Tuning a nanobody against a Uma2 family endonuclease

The target was a Uma2 family endonuclease from Cyanophyceae.

Target sequence: MVQVIQKTLTLDEFLQLPETKPASEYIDGQIIQKPIPQGKHSIVQSELVPAINIVVKQKKIARAFPELRCTFGGRSIVPDIAVFLWSKIPRDENGEVSNTFLIFPDWTIEILSPAQNQTKVTKNILHCLNYGTQFVVIVVLL

Starting nanobody, numbered sequentially along the chain: QVQLVESGGGLVQVGGSLRLSCVVSGSISDNYVIGWYRQAPGKRREMVADIARSGSSFYAGSVKGRFTISRDNAKKTSYLQMNNVKPEDTGVYYCRLGSSREYWGQGTQVTVSS

Predicted complex (target, then binder):
């Protein structure tokens, strides 16, 4: 069960809070903690990330990130998998991948179990698409 | 090298209007988010609004209905139209661009006087 904590926090105030486990998202003024992943979800996520990266990373086409916080359009979401085209990956002053991603991903992959909050997932998908995400892939666990 | 230059700041009376501009220069990828942030004296920098290349936008609750963000992709310019300004709108307004790197302008001062 995901507990919604009543908040009057702004996005900036939310981002200053310590990260939770599992991660919390900031959506429409509310803080929503993601459900703890279970076995089937964990297997798909842990195997899919490297499978994508084997294909795209070595040729510097794109990079897949598990559980990466992406903050844009007044929301802060944590897709199960976010994929960024290589040229779009934020970099710090040293040229290394930034710890902070204040942009939308190029694609997302959401891994759904039967008990998940479909309304929240749908809102995240629409937000990504509205801001410029090209693809959303949904993997439904049966 | 990408640079952001803000302009249009200044003094404005309570209830008045002001239009800020942010010009992006240099070589930049096509698909970026541009936004406006502000910092009042003694406070942290806070988001005001942002806008995607498509025109989809979001506003902080404190400015929604009073401020309008827009962008002209051909001119690489973002505008922040500030209407019905309040004393709490006083601060330095920064343009921010998120792409392969995060870029910030130097800021433009907005002062709302009663």
């Amino acid at each position: 069960m995901v507990q919604v904590i009543q908040k009057t926090l702004t996005l900036d105030e939310f981002l200053q809070l310590p990260e939770t486990k599992p991660a919390s998202e900031y959506i429409d003024g509310q803080i929503i903690q993601k459900p703890i992943p279970q076995g089937k979800h964990s297997i798909v996520q842990s195997e899919l990330v490297p499978a994508i990266n084997i294909v795209v990373k070595q040729k510097k086409i794109a990079r897949a990130f598990p559980e990466l916080r992406c903050t844009f359009g007044g929301r802060s979401i944590v897709p199960d998998i976010a994929v960024f085209l290589w040229s779009k990956i934020p970099r710090d002053e040293n040229g290394e991948v930034s710890n902070t991603f204040l942009i939308f991903p190029d694609w997302t992959i959401e891994i759904l179990s039967p008990a998940q909050n479909q309304t929240k997932v749908t809102k995240n998908i629409l937000h990504c698409l509205n801001y410029g995400t090209q693809f959303v892939v949904i993997v439904v666990l049966l | 090298q990408v640079q952001l230059v803000e302009s249009g700041g200044g003094l404005v009376q309570v209830g008045g209007s002001l239009r800020l501009s942010c010009v992006v220069s240099g070589s930049i990828s096509d698909n970026y988010v541009i936004g406006w942030y502000r910092q009042a004296p003694g406070k942290r920098r806070e988001m005001v609004a942002d806008i995607a290349r498509s025109g989809s936008s979001f506003y902080a609750g404190s400015v929604k209905g009073r401020f309008t963000i827009s962008r002209d992709n051909a001119k690489k310019t973002s505008y922040l139209q500030m209407n019905n300004v309040k004393p709490e709108d006083t601060g330095v307004y920064y343009c921010r661009l998120g792409s392969s790197r995060e870029y910030w302008g130097q800021g433009t001062q907005v002062t709302v006087s009663s």

All structures and outcomes here are computed predictions, with no experiment behind them.

The first trial paired Asp50Tyr with Ser54Ala in the nanobody's CDR2 loop, and the calculation disfavored it. Asp50 had hydrogen-bonded to the target's Tyr131 and Gly73 backbone, and Ser54 to its Asn130 backbone. The variant could not be placed reliably on the target. Tyrosine's bulk or the loss of serine's hydroxyl could have been responsible.

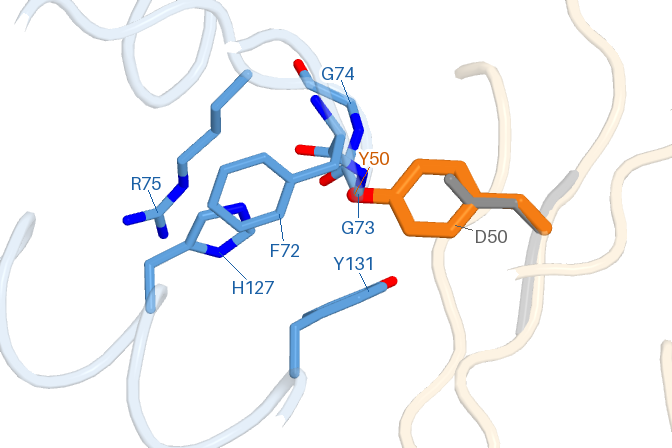
Asp50Tyr overlaid on the earlier pose near target Gly73 and Tyr131, with the old side chain gray, the new one orange and target residues blue. Only one of the repeated predictions is pictured each time, with dashes for its possible hydrogen bonds; the discussion ignores those that don't recur across predictions.

Phe58Leu, also in CDR2, was expected to reduce affinity. Phe58 had rested against the target's Gly73 and Gly74 while its backbone hydrogen-bonded to Tyr131, but leucine left the binding mode uncertain. Glycines expose a flat stretch of backbone, which a ring probably covered better than a branched side chain.

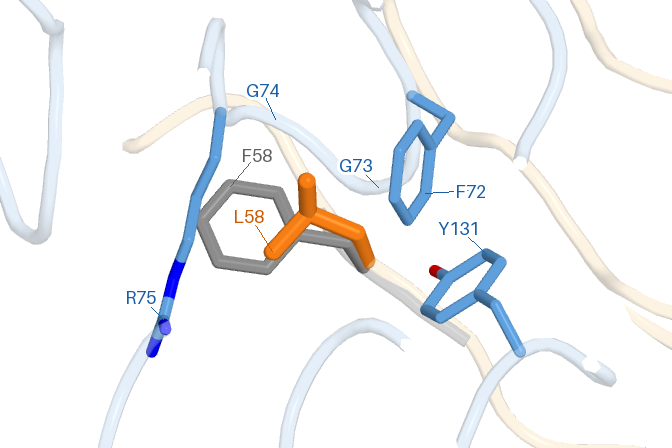
Phe58Leu overlaid on the earlier pose beside target Gly73, Gly74 and Tyr131.

With Ala52Phe and Ser56Arg together, the nanobody was less likely to bind, by the model. Both original CDR2 residues had touched the target's Tyr131, and Ser56 had also hydrogen-bonded to the Asn130 backbone. No dependable pose emerged, perhaps because one or both large replacements crowded this close approach.

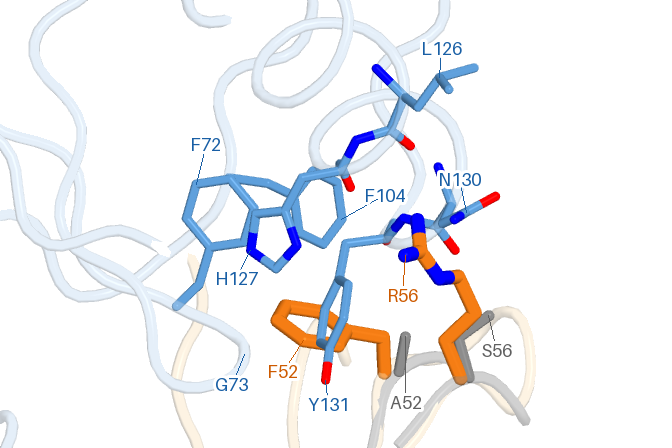
Ala52Phe and Ser56Arg overlaid on the earlier pose around target Phe104, Asn130 and Tyr131.

Phe58Ser gave what was expected to be a weaker binder. Serine offered little surface to replace the ring over the target's glycine pair, and the pose was again unresolved.

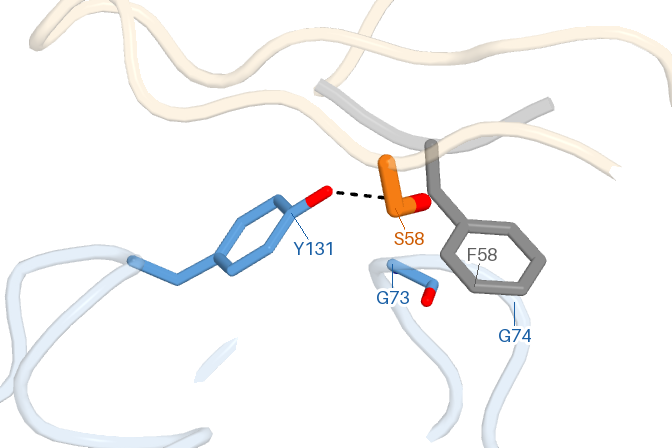
Phe58Ser with target Gly73, Gly74 and Tyr131.

Ala52Gly was favored by the calculation and became the working design. Without its methyl group, position 52 only grazed the target's Tyr131, but the neighboring nanobody residue Arg53 gained hydrogen bonds to the backbones of Tyr131 and Gly132. Extra room or flexibility apparently let the loop settle against the target's main chain.

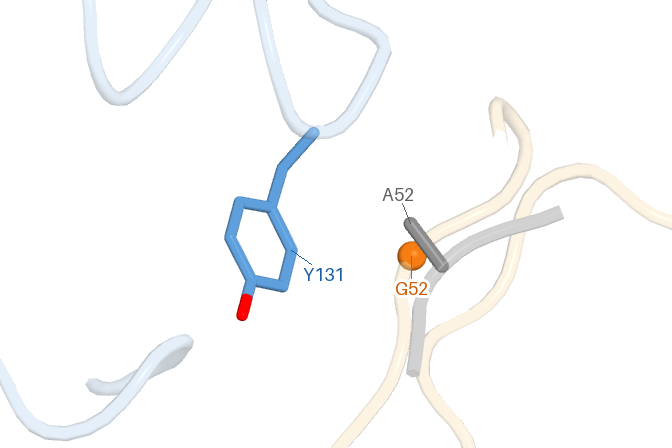
Ala52Gly beside target Tyr131.

On this new background, Phe58Asn was expected to reduce affinity sharply, and its placement was unreliable. Asparagine's amide is flat, but it is small and polar, and seemed a poor substitute for an aromatic face on the target's Gly73 and Gly74.

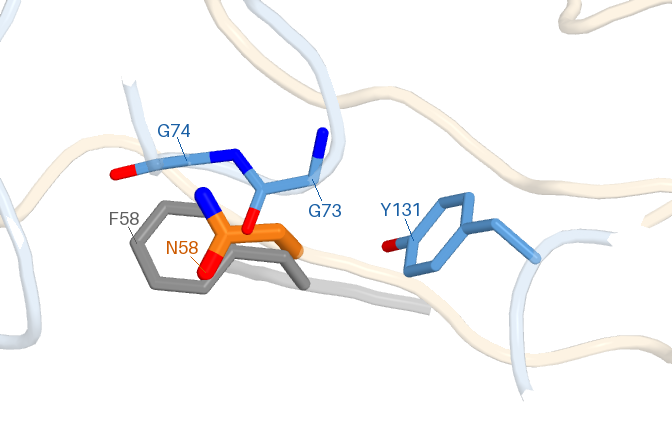
Phe58Asn with target Gly73, Gly74 and Tyr131.

The next trial combined Val33Thr in CDR1 with Phe58Ser, and was strongly disfavored by the calculation. Val33 had lain against the target's Phe104, so both mutations made a hydrophobic contact residue more polar. The model found no convincing pose. Since Phe58Ser had already fared poorly alone, the threonine's share was unclear.

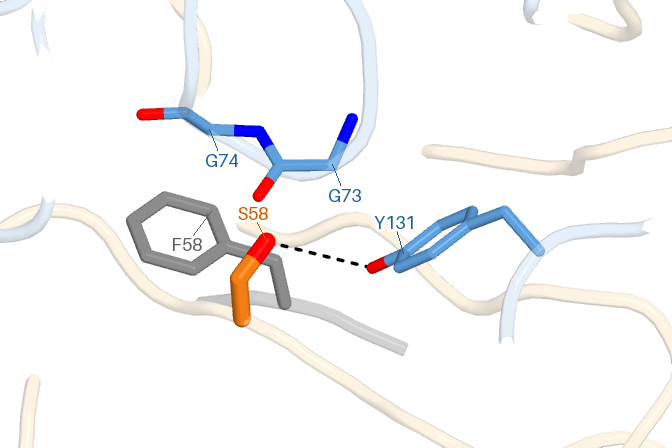
Phe58Ser with target Gly73, Gly74 and Tyr131.

Ser99Asp, in CDR3, made binding less likely by the model. Like serine, aspartate only brushed the target's Lys88, Pro90 and Ile103, forming no salt bridge with the lysine. Elsewhere, the nanobody's Asp50 lost its packing against Tyr131. A charge without a partner may have been a cost here.

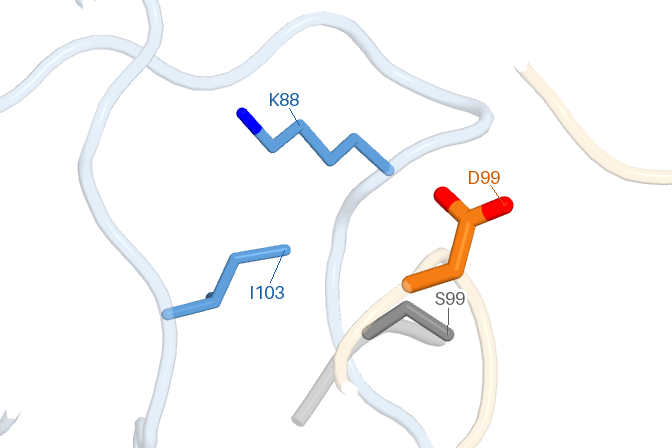
Ser99Asp near target Lys88 and Ile103.

Ser56Gly was expected to enhance affinity greatly, and joined Ala52Gly in the working design. Serine had pressed against the target's Asn130 and Tyr131 and hydrogen-bonded to the Asn130 backbone; glycine bonded to that backbone through its own main chain. The nanobody's Asp30 gained a salt bridge to target Lys88, Asn31 a hydrogen bond to that lysine's backbone, and Val33 a contact with Tyr131. Its Ser54 lost the bond to Asn130, and framework contacts with the target's Asp12 and Gln16 also went. Removing the side chain seemed to let the whole nanobody reseat.

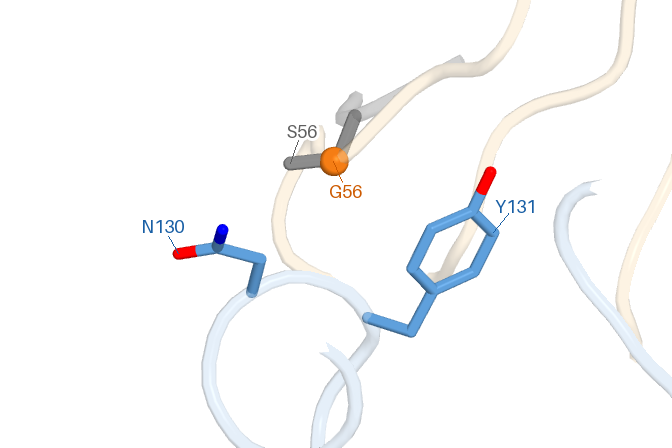
Ser56Gly beside target Asn130 and Tyr131.

Ser57Thr was expected to leave affinity about the same and was not kept. Both side chains at this CDR2 position merely skimmed the target's Tyr131, so the added methyl group probably had little to act on.

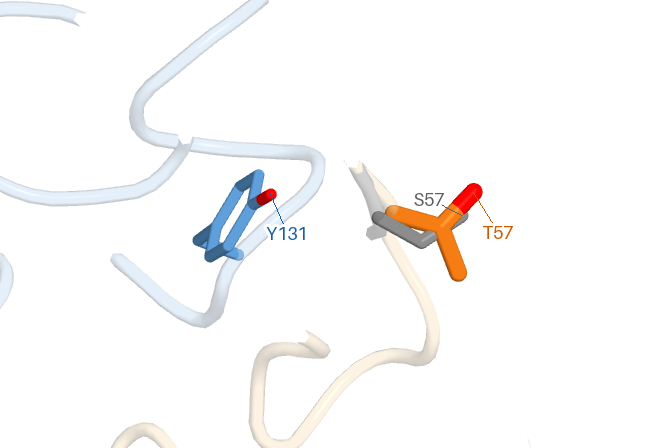
Ser57Thr near target Tyr131.

Gly52Ala together with Ser54Asp was expected to make a much weaker binder. The restored alanine touched the target's Phe104, while the nanobody's Asn31 and Val33 lost contact with that ring and Asp30 lost its salt bridge. Ser54 had shared a main-chain hydrogen bond with target Tyr131, but aspartate held no lasting contact. New contacts from Val33 and framework Arg44 suggested a shifted pose. The result fitted the earlier preference for glycine at 52, though the aspartate may also have contributed.

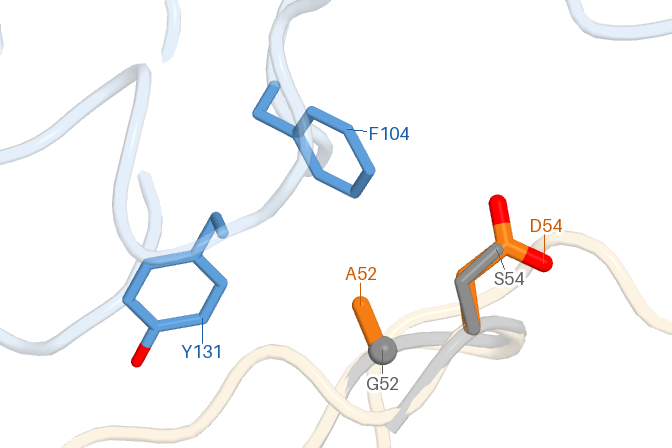
Gly52Ala and Ser54Asp near target Phe104 and Tyr131, with the old binder overlaid on the new pose.

The calculation strongly disfavored Gly56Ala. Alanine leaned on the target's Asn130 and Tyr131 but gave up glycine's main-chain bond to Asn130. The nanobody's Asn31, Ser54 and Ser99 also lost hydrogen bonds to the target backbone. Even a methyl group appeared to prop the loop away, consistent with the poorer showing of serine here.

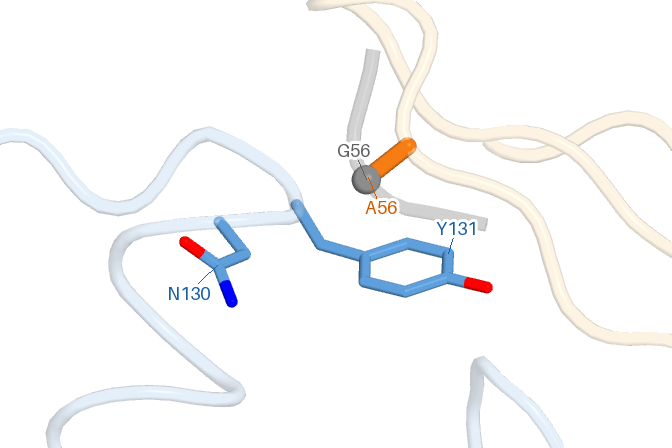
Gly56Ala beside target Asn130 and Tyr131.

Asn31Ser in CDR1 and Gly98Lys in CDR3 were together expected to enhance affinity, and both entered the working design. Asn31 had touched the target's Lys88 and Phe104 and bonded to the Lys88 backbone, whereas serine made only a hydrogen bond to Lys88. Lys98 lay against target Leu102, which glycine had scarcely reached, plausibly using the hydrocarbon part of its side chain. The nanobody's Ser100 gained packing with Lys88 and a main-chain bond to Arg91, although Asp30 lost its salt bridge and Asp50 its bond to Gly73. Neither mutation was tested alone, so the credit belonged to the pair.

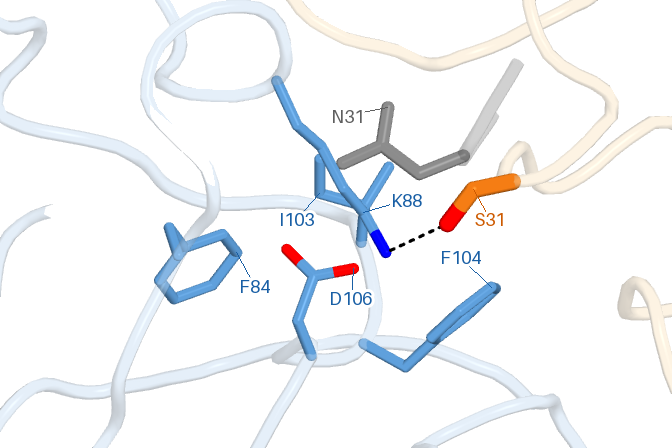
Asn31Ser among target Lys88, Ile103, Phe104 and Asp106.

By the model, Ser99Glu was less likely to bind. The longer side chain reached the target's Ile103, but the main-chain bonds from nanobody Ser54 to Tyr131 and from Ser100 to Arg91 disappeared. Like aspartate, glutamate formed no salt bridge with Lys88, suggesting that this spot did not suit an acid.

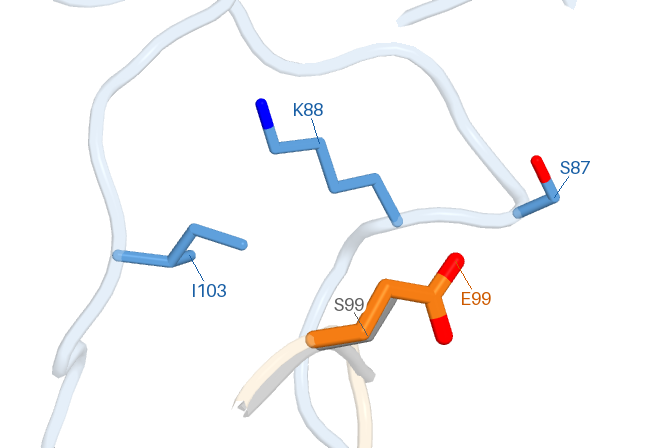
Ser99Glu near target Ser87, Lys88 and Ile103.

Gly55Ser with Phe58Ala, both in CDR2, was expected to reduce affinity substantially. Ser55 gained a main-chain bond to the target's Asn130, which glycine had hardly touched. Ala58 kept the backbone bond to Tyr131 and the contact with Gly73, but no longer covered Gly74. The nanobody's Ser54 and Ser100 again lost their main-chain bonds. Losing the ring was a plausible cause, though this trial did not isolate it.

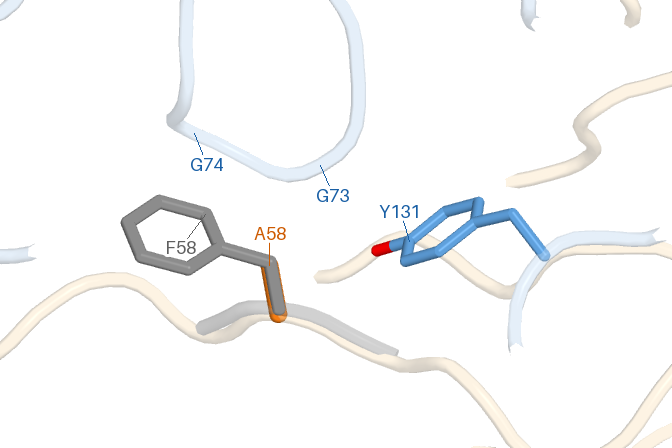
Phe58Ala with target Gly73, Gly74 and Tyr131.

The best design overall carried Asn31Ser, Ala52Gly, Ser56Gly and Gly98Lys. It had a confidently modelled interface and was expected to be a much stronger binder than the start.

Final sequence: QVQLVESGGGLVQVGGSLRLSCVVSGSISDSYVIGWYRQAPGKRREMVADIGRSGGSFYAGSVKGRFTISRDNAKKTSYLQMNNVKPEDTGVYYCRLKSSREYWGQGTQVTVSS

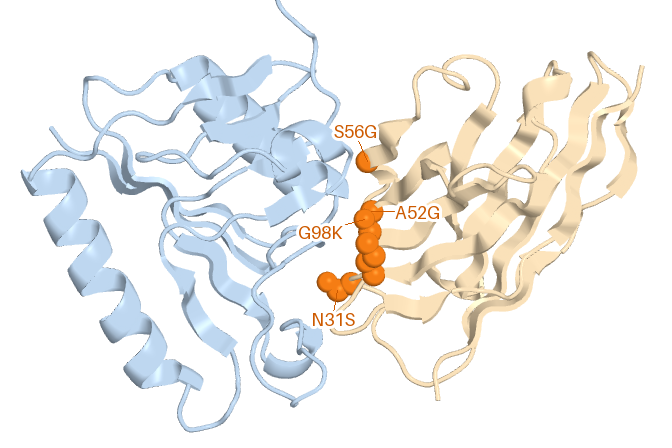
The final complex, with the target pale blue, the nanobody pale orange and the side chains that differ from the start as orange spheres.

For this target, the predictions favored a CDR2 lying close along the backbone from Asn130 to Gly132. Glycines at nanobody positions 52 and 56 appeared to allow that fit, with residues 53, 54, 56 and 58 supplying hydrogen bonds. Phenylalanine was preferred at 58, covering the target's Gly73 and Gly74. The nanobody's Asp50 bonded to Tyr131 and its hydrophobic Val33 met Ile103, Phe104 and Tyr131, though neither was varied alone. Ser31 and Lys98 were favored as a pair, engaging target Lys88 and Leu102, with Ser100 bonding to Arg91. Position 57 accepted serine or threonine. The calculations argued against side chains at 52 or 56, smaller or polar replacements for Phe58, and acidic residues at 99.